# A nanobody against a *Novispirillum* cupin

The target is a quercetin dioxygenase-like cupin family protein from *Novispirillum itersonii*.

Target sequence: MAINLISLAHTLPKEWQGHRAGSLEGTALKLFRMEGTALPEECHPDYTEIFIVLEGEMHLVVNGETETLRAGDMRHIPPSTPHSVLAGSRGVLMILDNEPA

Starting nanobody, numbered sequentially: QVQLQESGGGLVQPGGSLRLSCAASGTPVNLYTMGWYRQAPGKERELVASISGGGKPYYAESVEGRFTISRDNVKNTLYLQMNSLKPEDTAMYYCRDRFSVSWGQGTQVTVSS

Here is the predicted structure of the unmutated complex.
């Protein structure tokens, strides 16, 4: 049965509450709703993440440089790459990574 | 509701050690990257150390070699071992799940003679 990820994201009870929408060979597909709250800088030394904006826009800082991602945009975050999410980001984000279940 | 409670701060002399604890509920400490942050008076909050879900740590340059982040998945608790403390480490320390949208009260670390 097909799943609409945007509709699913809007059923989540909290902004930034992760939902595992699926996996493929060790890569988890995690779904989030954004409602304007910033996330502080973080850094992942042992894996790559891929950010995919499905709806709205995300104001992302990567290595100190701000980028705005809109629906349909994808961004790789390599290992050991500091990044943060600025306030005002709104919509639906999917993250691909290999963090434990 | 994710709840994080920091503890273990205090007053120590330069060169001393402290171990901070972060008791978590509402999220496993190994689900997402967890981090320790600090904020000195008049400064912005900064990332000090983080540990990925897979257990690999990251450290800010200013603390590399002196601080060690770890966790106990059974107690669902995150730790920061702080050795060779300097006056510059004086700050309120906070733990945070990567996707938490709020900060706890933190635990004060004061390093002075």
């Amino acid at each position: 049965m097909a799943i609409n990820l945007i509709s699913l994201a809007h059923t989540l009870p909290k902004e930034w509450q992760g939902h595992r929408a699926g996996s493929l060979e060790g890569t988890a597909l995690k779904l989030f709703r954004m409602e304007g709250t910033a996330l502080p800088e973080e850094c992942h030394p042992d894996y790559t993440e891929i950010f995919i904006v499905l709806e709205g826009e995300m104001h992302l800082v990567v290595n100190g440089e701000t980028e705005t991602l809109r629906a349909g945009d994808m961004r790789h975050i390599p290992p050991s790459t500091p990044h943060s999410v600025l306030a005002g980001s709104r919509g639906v984000l999917m993250i691909l990574d290999n963090e434990p279940a | 509701q994710v709840q994080l409670q920091e503890s273990g701060g205090g007053l120590v002399q330069p060169g001393g050690s402290l171990r901070l604890s972060c008791a978590a509920s509402g999220t496993p400490v190994n689900l997402y990257t967890m981090g320790w942050y600090r904020q000195a008076p008049g400064k912005e909050r900064e990332l000090v150390a983080s540990i990925s879900g897979g257990g690999k740590p990251y450290y800010a340059e200013s603390v590399e070699g002196r601080f060690t982040i770890s966790r106990d998945n059974v107690k669902n608790t995150l730790y920061l071992q702080m050795n060779s403390l300097k006056p510059e480490d004086t700050a309120m320390y906070y733990c945070r799940d990567r996707f938490s949208v709020s900060w706890g009260q933190g635990t004060q670390v004061t390093v002075s003679s």

All structures and binding effects here are computed from modelled interfaces, not measured.

## Across the three CDRs

The first mutant is S100->K, in CDR3 of a binder with no reliable pose and thus no assignable contacts. Its predicted affinity is lower. It also lacks a pose, leaving the loss unexplained, and the starting design remains the template for further swaps.

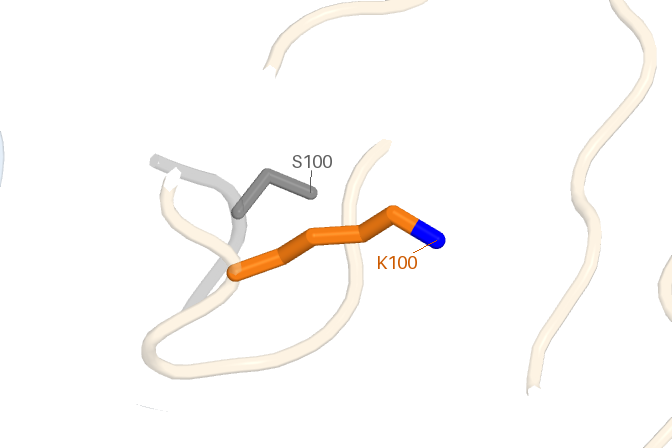
S100->K has no target residue near enough to draw; close-ups show old side chains in gray, new ones in orange and target residues in blue. Only one of the repeated predictions is pictured each time, with dashes for its possible hydrogen bonds; the description keeps to bonds found in a majority of the models.

Y32->E + K56->I alters CDR1 and CDR2 of the same unplaced binder. The computed verdict is stabilizing, and this mutant becomes the template. A pose emerges: E32 forms a salt bridge with target K30, despite nearby target E99, and I56 rests against target P45 and D46. Charge pairing and nonpolar packing may both help, but their shares cannot be separated.

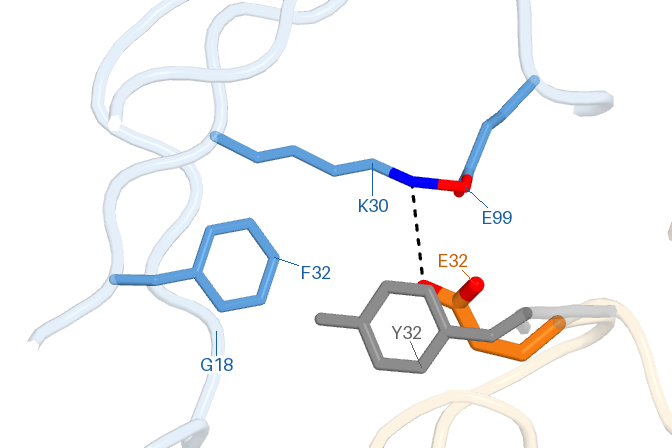
Y32->E beside target G18, K30, F32 and E99.

F99->L replaces a CDR3 ring nestled among target W16, F32, L39 and I95. The swap is expected to weaken binding greatly and is dropped. The pose becomes uncertain, perhaps because leucine cannot fill this hydrophobic patch as a broad aromatic ring does.

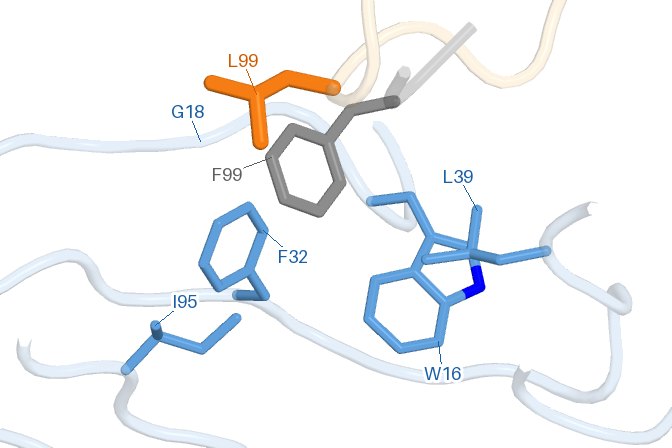
F99->L with target W16, G18, F32, L39 and I95.

L31->S changes a CDR1 residue that only grazes target P100. Modelling suggests that affinity is about the same, so the template stands. Serine brushes the same proline, implying that leucine's bulk contributes little here.

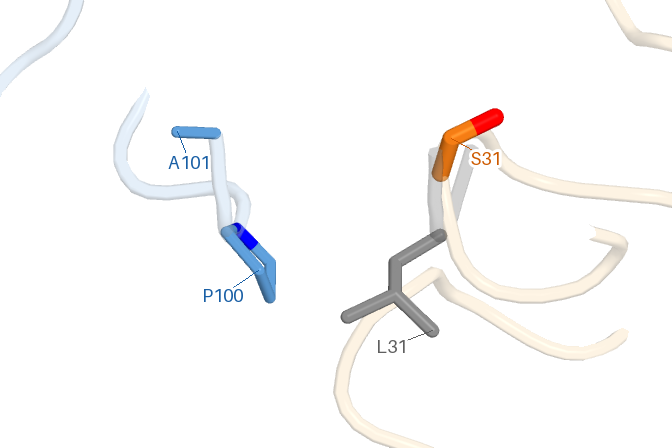
L31->S near target P100 and A101.

L31->I + R98->L pairs that peripheral site with a CDR3 arginine that lies against target E42, forms a salt bridge with E49 and hydrogen-bonds to H83. The mutant is predicted to engage the target far less strongly and is discarded. No dependable pose remains. Since position 31 tolerates serine, losing arginine's polar contacts is the likelier cause, though neither swap is tested alone.

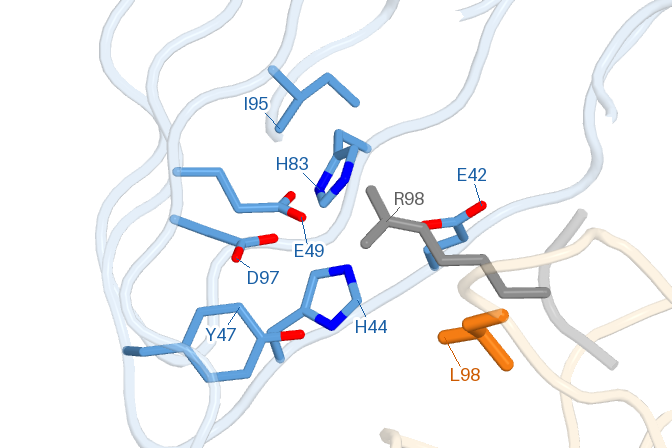
R98->L among target E42, H44, Y47, E49, H83, I95 and D97.

## CDR2 and the target loops

G53->S + Y58->G changes a glycine skimming target P100 and a tyrosine lying against target C43 and P45. Predicted affinity is far lower, and the template stays. The model cannot place this mutant with confidence. Removing the ring plausibly costs packing, but the serine may share the blame.

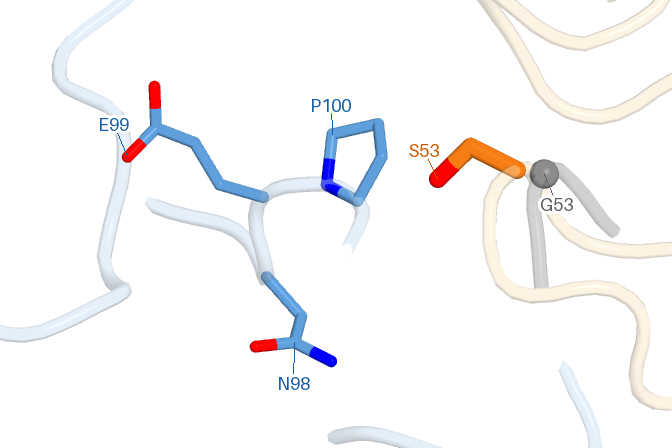
G53->S near target N98, E99 and P100.

Y58->F removes only the hydroxyl from that ring beside target C43 and P45. The swap is computed to be destabilizing and is not kept. Phenylalanine touches the same two residues, so the contacts do not explain the loss.

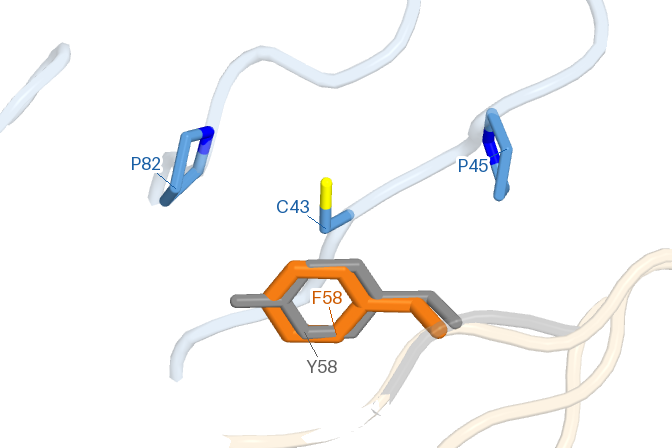
Y58->F with target C43, P45 and P82.

S52->R replaces a serine hydrogen-bonded to target D46. It is expected to improve binding and joins the template. R52 lies along target Y47, forms a salt bridge with D97 and hydrogen-bonds to the N98 backbone. Elsewhere, binder S50 gains a hydrogen bond to target E42, and the I56 backbone gains one to target D46. Arginine's reach and charge apparently outweigh its proximity to positive target K30.

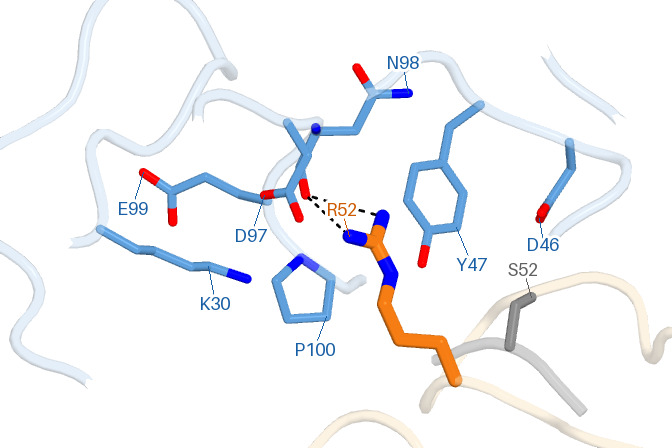
S52->R amid target K30, D46, Y47, D97, N98, E99 and P100.

G55->F puts a ring where glycine makes only glancing contact with target D46. In the model the binder gains affinity, and the swap is carried forward. F55 spreads across target D46, Y47, N98, E99 and P100, probably covering surface that glycine leaves bare.

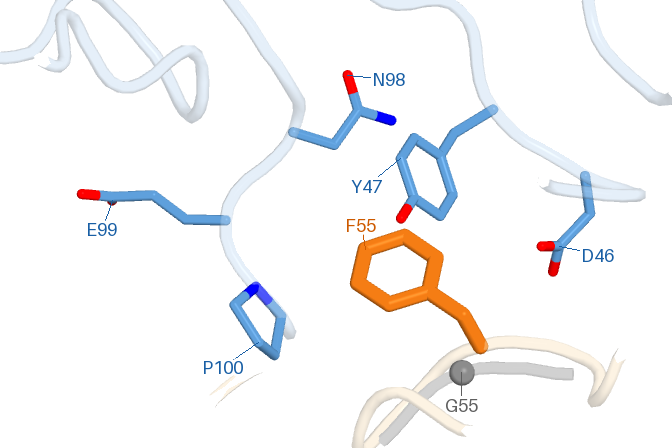
G55->F against target D46, Y47, N98, E99 and P100.

R52->S restores serine in place of the arginine contacting target Y47, D97 and N98. This mutant is predicted to bind far less strongly, so R52 stays. The pose is no longer reliable. Because an earlier template holds a pose with serine, the arginine's importance may depend on neighbours such as binder F55.

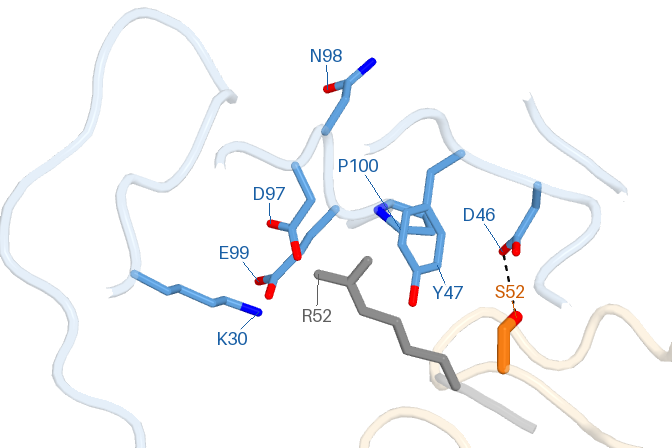
R52->S with target K30, D46, Y47, D97, N98, E99 and P100.

## CDR3 and CDR2 side by side

R96->W replaces a CDR3 arginine resting on target P40. Predicted affinity is higher, making this the new template. W96 covers both target L39 and P40, a nonpolar surface that probably suits an indole better than a charge.

Other contacts shift too. Binder R98 trades its salt bridge with target E49 for one with E42, against which it no longer packs, and hydrogen-bonds to the target W16 backbone. The binder's F99 backbone gains a hydrogen bond to target Q17, while binder S50 loses its bond to target E42.

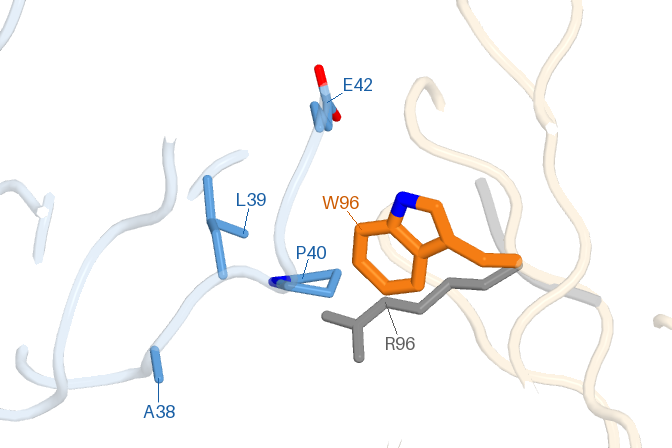
R96->W beside target A38, L39, P40 and E42.

R52->S is tried on this template, where the arginine also hydrogen-bonds to target Y47 while still contacting D97 and N98. The computed verdict is strongly destabilizing, and R52 is retained. A pose survives, with serine bonded to target D46, but binder F55 loses contact with target D46 and Y47. Arginine thus seems both to supply a salt bridge and to help seat the neighbouring ring.

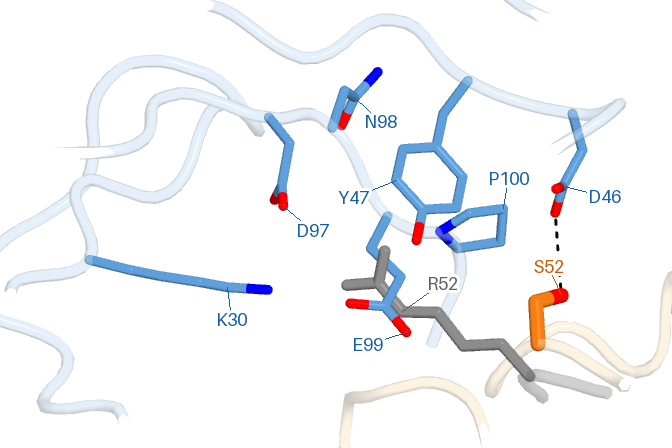
R52->S in the W96 template, with target K30, D46, Y47, D97, N98, E99 and P100.

Y58->F also returns, with tyrosine still against target C43 and P45. It is expected to leave binding about as it is, and the template is unchanged. Both contacts persist. The hydroxyl seems dispensable in this setting, though the contacts do not reveal why the earlier template responds differently.

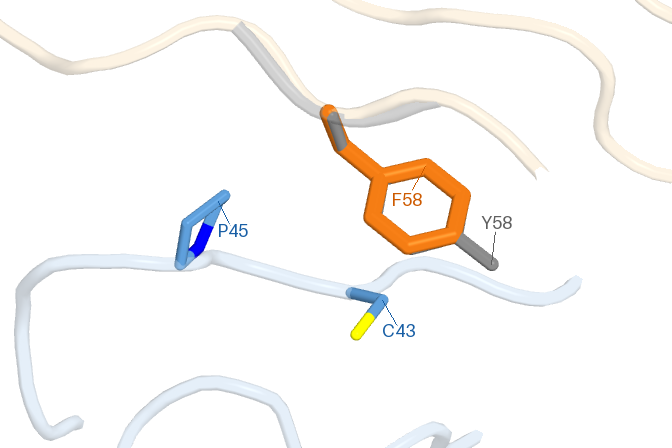
Y58->F in the W96 template, beside target C43 and P45.

V101->Y enlarges a CDR3 residue that sits against target W16 and Q17. Modelling suggests a loss of affinity, so valine stays. Tyrosine touches target W16, T37, L39 and P40 and hydrogen-bonds to the A38 backbone, while its own backbone bonds to target K14. Meanwhile, the binder's F99 backbone exchanges its bond to target Q17 for one to G18. The larger ring may displace a well-seated loop, offsetting its added contacts.

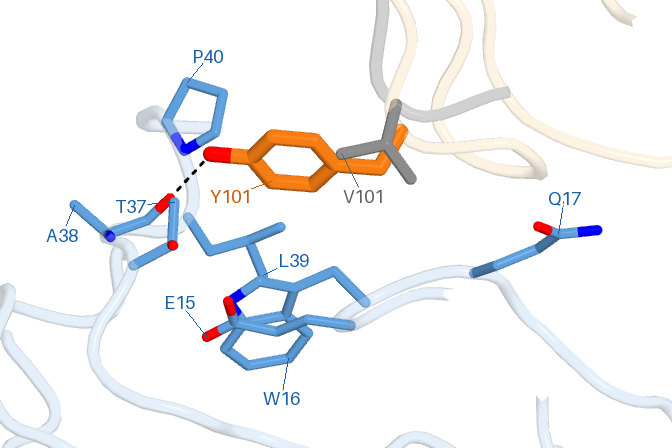
V101->Y among target E15, W16, Q17, T37, A38, L39 and P40.

## The edges of CDR1 and CDR2

P57->S replaces a CDR2 proline in slight contact with target P45. The mutant is predicted to engage the target far less strongly and is set aside. It has no trustworthy pose. So small a contact hardly explains this; proline's rigidity may instead hold binder I56 and Y58 in position.

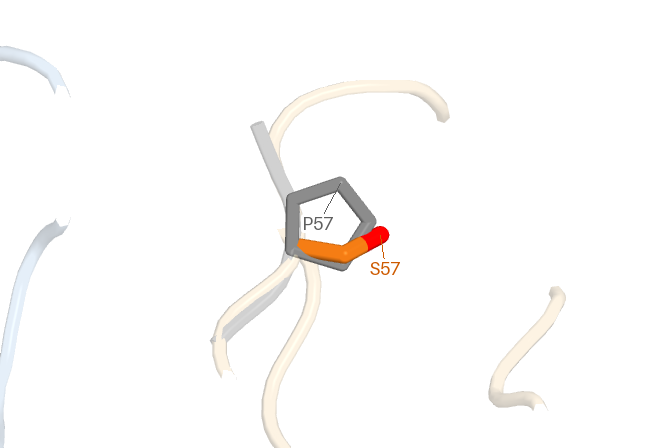
P57->S laid onto the template's pose, with no target residue near enough to draw.

L31->R + G53->Q changes two residues that each just brush target P100. Predicted affinity is higher, and both swaps are kept. Neither new side chain touches the target consistently, and binder F55 loses contact with target E99, so the contacts do not account for the gain. Neither swap can be credited alone.

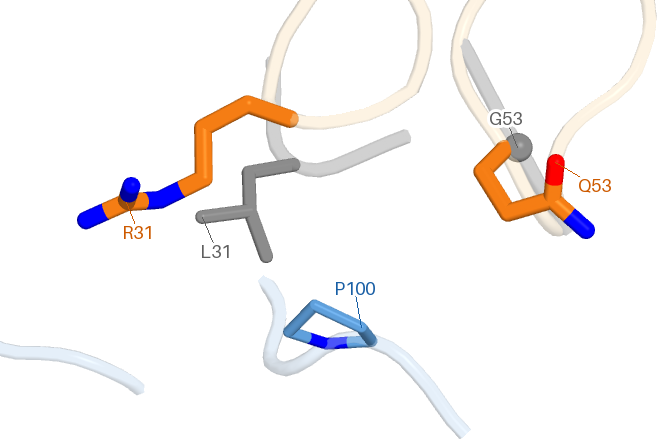
L31->R + G53->Q near target P100.

## The interface as a whole

This last mutant is the best design, with a confidently modelled interface and predicted binding far better than the start. It carries L31->R + Y32->E + S52->R + G53->Q + G55->F + K56->I + R96->W.

Final sequence: QVQLQESGGGLVQPGGSLRLSCAASGTPVNRETMGWYRQAPGKERELVASIRQGFIPYYAESVEGRFTISRDNVKNTLYLQMNSLKPEDTAMYYCWDRFSVSWGQGTQVTVSS

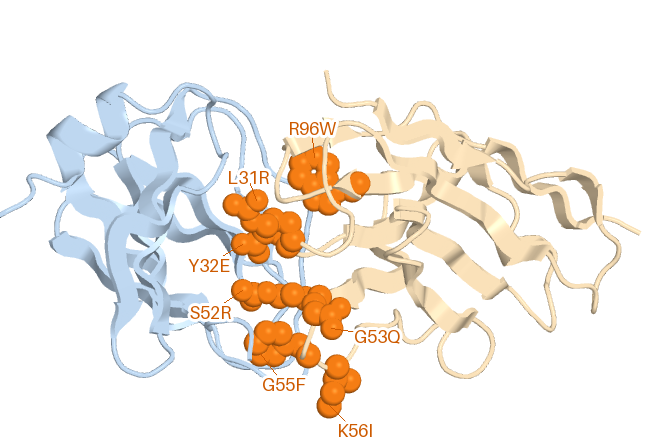
The final complex, with the target in pale blue, the binder in pale orange and side chains that differ from the start as orange spheres.

The predictions favor charged side chains with specific partners: binder E32 for target K30, binder R52 for target D97, and binder R98 for target E42. Of these, only R52 is tested on its own.

They also favor broad packing against the target's loops. Binder F55 covers target D46, Y47 and N98, while binder I56 and an aromatic ring at 58, preferably tyrosine, flank target P45. Binder W96 covers target L39 and P40, with framework Y37 and W103 also meeting that proline and framework L47 resting on target E42.

Near target W16 and Q17, the models prefer a compact valine at binder 101. They also prefer phenylalanine at binder 99, although its steady contact in the final model is through the backbone, as is that of binder S100. Binder position 31 appears permissive.

The predictions argue against shortening binder R52, replacing P57 with serine, reducing F99 to leucine or enlarging V101 to tyrosine. Less directly, they warn against removing the charge at binder 98 or the ring at 58.